Side-chain replacements in a minibinder for a periplasmic heavy metal sensor

The target is a periplasmic heavy metal sensor from Verrucomicrobiota.

Target sequence: MGRRELVLAGCLALGILLGNGGLRAGDHPAANEQGPEGGSWEMRQKIVPLLELPDDRLLEELQKWPRFQKMNLEQKGRLLERIARMRVERVRAAEREAKRLGLTLSEDQRAAFQRQYWQRREEMIRQLWKETEGRRKALREQLDKELKTEFATKREQGSTEANAGAGALRP

Starting minibinder, the initial reference: MEELRRILKEWPKENVDTPVKMFENAKAKEASELLAVFVIAMAEKKGDPEAVTLLKEFLERIKS

All structures and outcomes here are computed predictions, untested by experiment.

The first mutant has N to E at position 15, in the binder's second helix, where asparagine grazes target L73. The modelled interaction gets much stronger, and this mutant becomes the reference. The contacts do not explain the gain: E15 has no steady partner, binder E33 comes near the like-charged target D55, and binder L35 and F38 lose target G77 and F68, respectively.

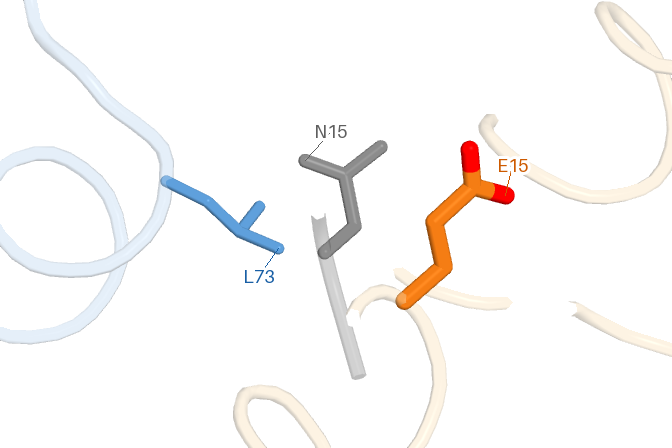
N to E at position 15 beside target L73, with the old side chain gray, the new one orange and the target blue. These views use one predicted model apiece and draw its polar contacts as dashes; only those that persist from model to model count as bonds in the text.

A to S at position 28 alters a binder loop residue with no lasting target contact. The mutant ranks worse. Serine brushes target V88 while binder P19 loses its packing on target L73; a hydroxyl may offer little to the nonpolar valine.

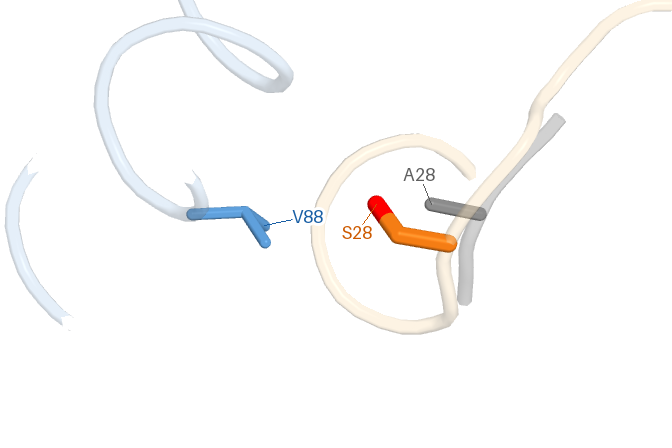
A to S at position 28, with target V88.

In the binder's third helix, F to M at position 38 replaces a ring resting on target L59, L73, K76 and L80. The replacement is predicted to be severely damaging. No reliable binding arrangement emerges, perhaps because flexible methionine cannot fill this largely hydrophobic site as a flat ring does.

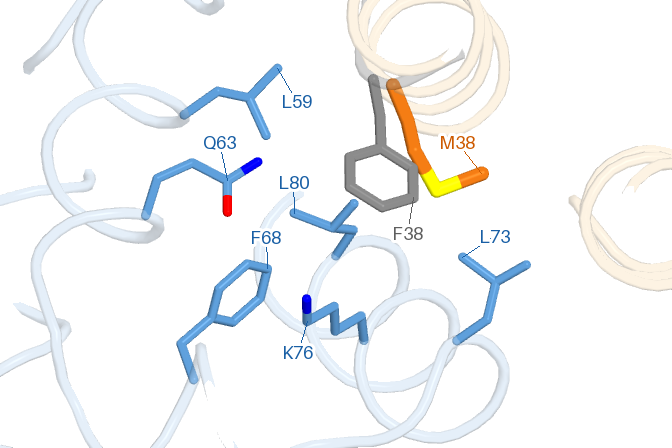
F to M at position 38, overlaid on the reference pose, among target L59, L73, K76 and L80.

A to E at position 31 changes a third-helix alanine in light contact with target E81 and A84. The modelled interface deteriorates. Glutamate packs against target A84 and R85 but lies near E81, and binder P19, L34 and L35 each lose some packing. Charge repulsion and added bulk are plausible causes.

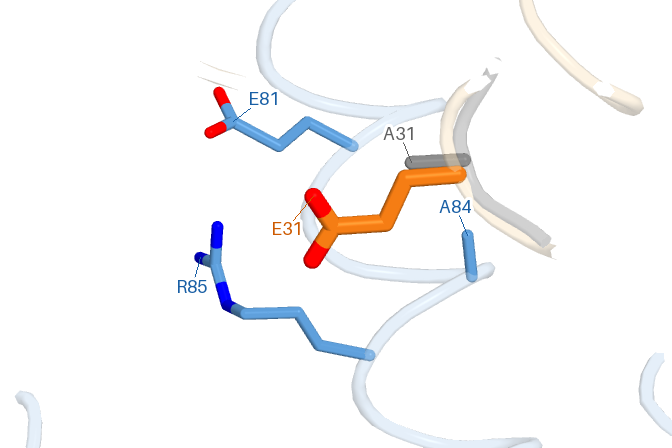
A to E at position 31, with target E81, A84 and R85.

A turn further along, L to Q at position 34 replaces a leucine lying against target D55, L58, L59 and L80. The modelled interaction gets much weaker. The binder can no longer be placed with confidence, probably because a polar amide is costly to bury among leucines.

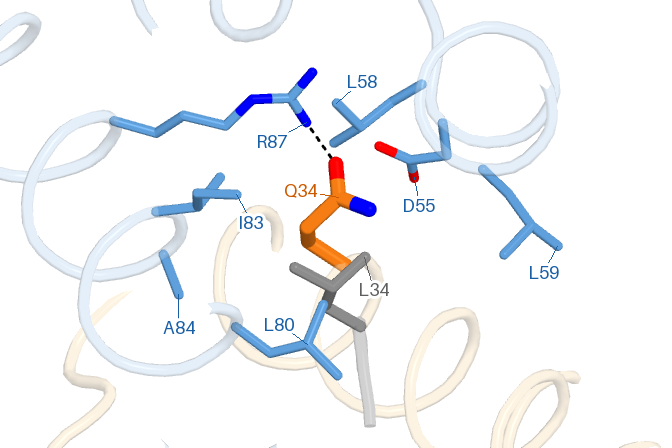
L to Q at position 34, among target D55, L58, L59 and L80.

F to V at position 38 again removes the ring that meets target L59, L73, K76 and L80. This mutant ranks far worse. Its placement is uncertain; valine, although hydrophobic, is presumably too short to span these residues.

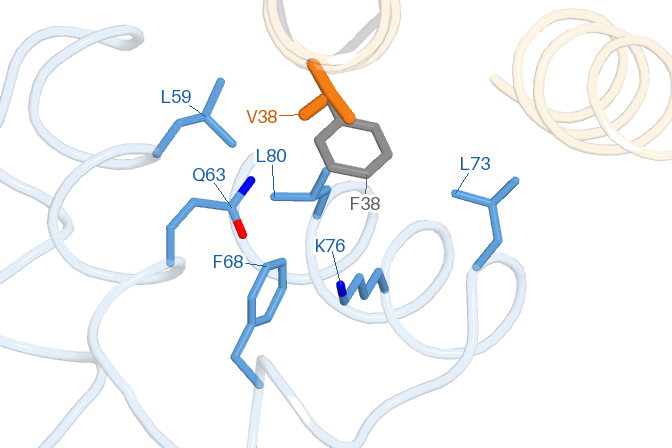
F to V at position 38, overlaid on the reference pose, with target L59, L73, K76 and L80.

In the binder's second helix, T to N at position 18 replaces a threonine nestled against target L73 and E74. The replacement is predicted to be highly deleterious. No dependable complex results, which suggests that threonine's compact branch and methyl group suit L73 better than an amide does.

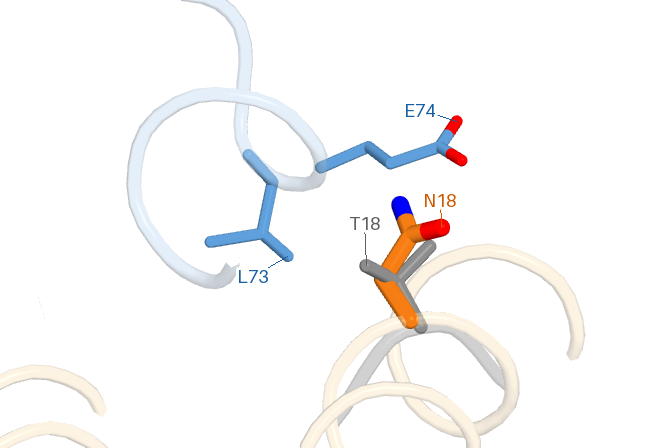
T to N at position 18, with target L73 and E74.

F to Y at position 38 adds a hydroxyl to the ring contacting target L59, L73, K76 and L80. The modelled interface deteriorates sharply. Again there is no well-defined arrangement, so the site may lack either room or a hydrogen-bond partner for the hydroxyl.

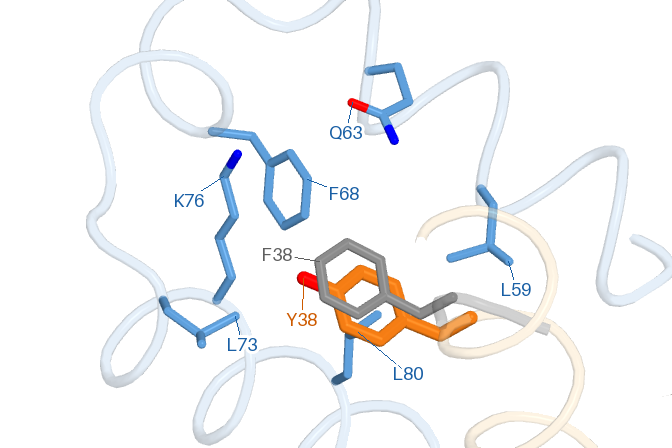
F to Y at position 38, among target L59, F68, L73 and L80.

A to R at position 26 lengthens a binder loop residue that just reaches target E81. The mutant ranks worse. Yet arginine packs against E81 and forms a salt bridge with it, and binder F38 regains target F68. These contacts leave the loss unexplained, though the loop may accommodate a large side chain poorly.

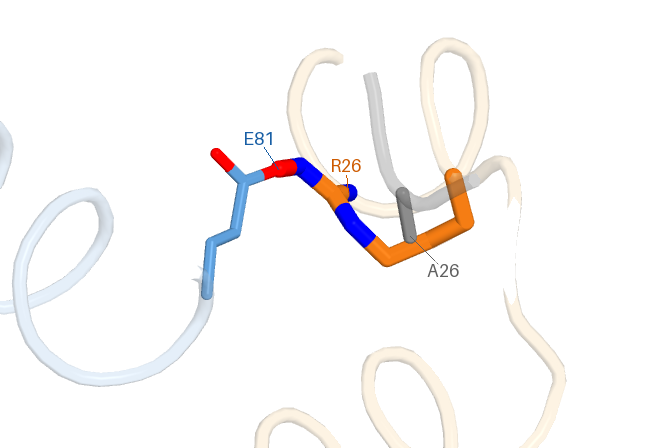
A to R at position 26, with target E81.

V to I at position 37 enlarges a third-helix residue seated on target D55 and L59. The modelled interaction gets weaker. Isoleucine has the same partners, so its extra carbon may add crowding without useful contact.

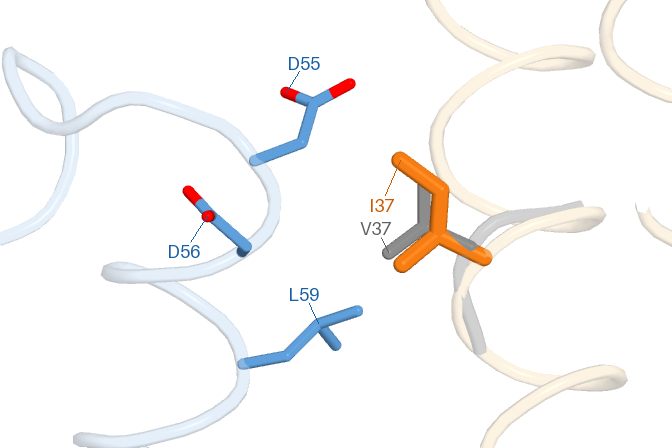
V to I at position 37, with target D55, D56 and L59.

On the next turn, A to Q at position 41 replaces an alanine that has no steady contact with the target. The replacement is predicted to be beneficial and joins E15 in the reference. Glutamine packs against target L59 and hydrogen-bonds to the backbone of target D56. Binder V37 also gains D56, while binder L34 loses target L58. The longer reach probably helps by bringing an amide to a polar partner beside the hydrophobic patch.

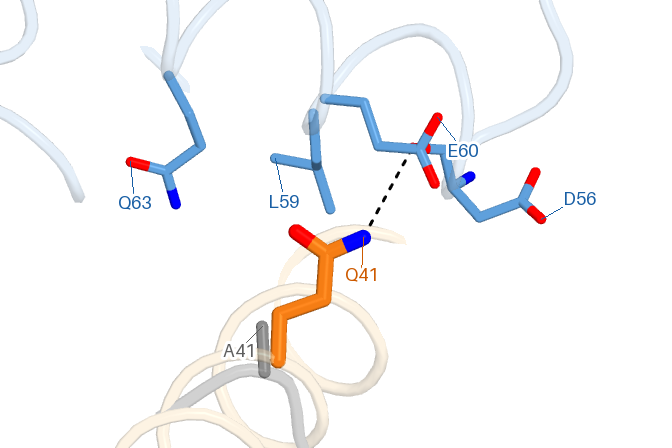
A to Q at position 41, with target D56, L59, E60 and Q63.

K to R at position 45 exchanges a third-helix lysine that does not consistently engage the target. The mutant ranks far worse. Arginine skims target Q63, and binder P19 loses its packing against target L73, modest shifts that hardly account for so large an effect.

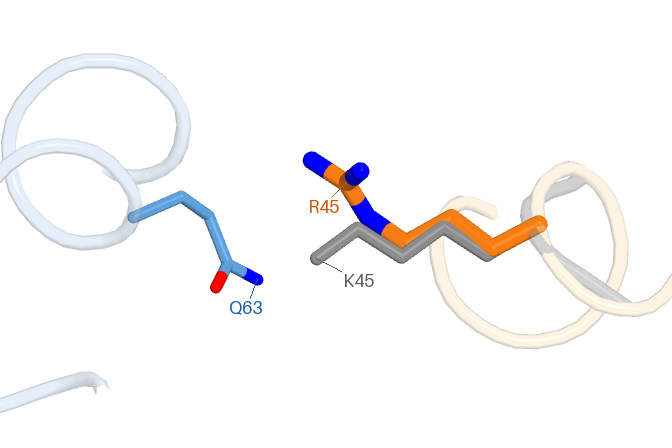
K to R at position 45, with target Q63.

V to W at position 37 replaces the valine that now contacts target D55, D56 and L59. The modelled interface deteriorates. Tryptophan reaches no new residue, suggesting, as isoleucine does, that this partly acidic surface has no use for greater bulk.

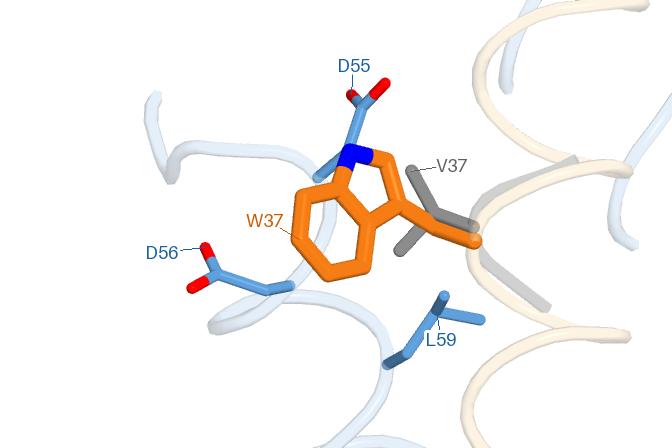
V to W at position 37, with target D55, D56 and L59.

A to L at position 26 returns to the loop alanine in glancing contact with target E81. The replacement is predicted to be very damaging. Leucine packs against E81, but binder P19 and V37 lose their packing on target L73 and D56, respectively. Together with the arginine result, this points to a size limit, perhaps aggravated here by a nonpolar group against a carboxylate.

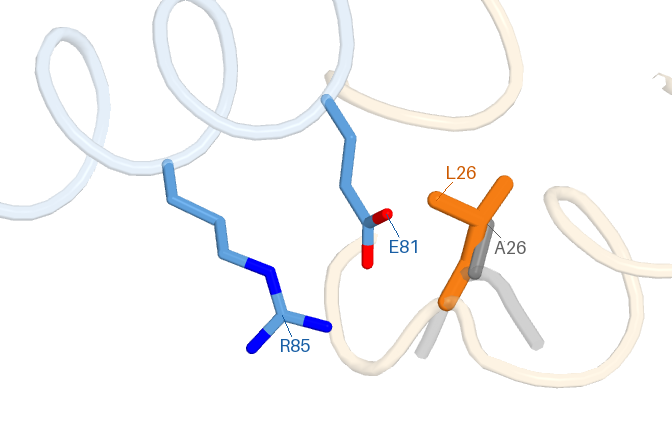
A to L at position 26, with target E81 and R85.

L to H at position 35 changes a third-helix leucine that leans on target L80. The modelled interface improves, and H35 enters the reference. Histidine keeps L80 and adds packing and a hydrogen bond to target E81. Its polar ring seems suited to this boundary between nonpolar and charged surface.

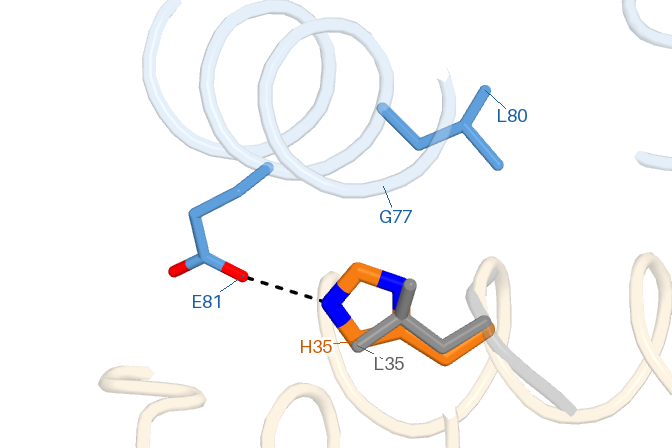
L to H at position 35, with target G77, L80 and E81.

P to I at position 19 replaces a second-helix proline that only lightly meets target L73. The replacement is predicted to be advantageous and is kept. Isoleucine packs against L73, and binder F38 regains target F68. Better coverage of the leucine is a likely reason, although removing proline may also adjust the helix.

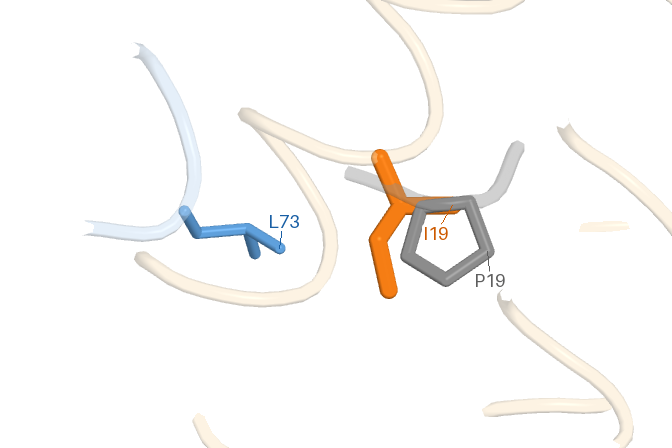
P to I at position 19, with target L73.

The best design overall carries E15, I19, H35 and Q41. It ranks far better than the start and has a confidently predicted interface.

Its sequence: MEELRRILKEWPKEEVDTIVKMFENAKAKEASELHAVFVIQMAEKKGDPEAVTLLKEFLERIKS

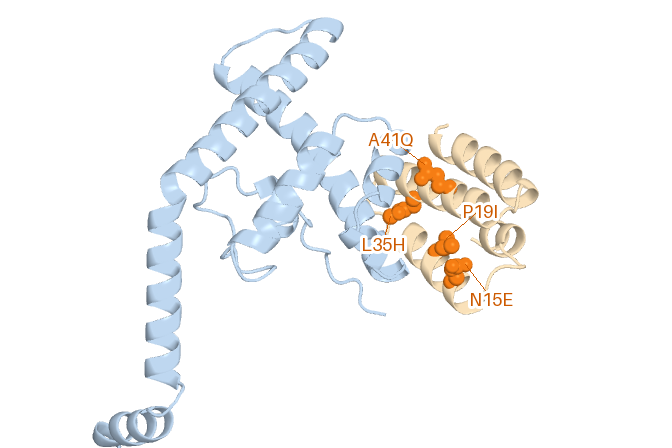
The whole final complex, with the target pale blue, the binder pale orange and side chains that differ from the start as orange spheres.

The predictions favor a binder that covers the target's hydrophobic patch around L59, L73 and L80 with closely fitted side chains. Binder F38, L34 and T18 appear to carry the interface, supplying a plain phenyl ring, an aliphatic chain and a compact branched residue. A branched hydrophobic residue at binder position 19 extends the packing. At the margins, the predictions favor polar side chains that also pack: histidine at 35 and glutamine at 41, although the latter retains only its contact with target L59 in the final model. Glutamate is preferred to asparagine at 15, for unclear reasons.

The changes they disfavor in the binder are methionine, valine or tyrosine at 38, amides at 18 and 34, added bulk at 26 and 37, serine at 28, arginine at 45, and a negative charge at 31 facing target E81. A new contact, even a salt bridge, does not by itself ensure a stronger modelled interaction.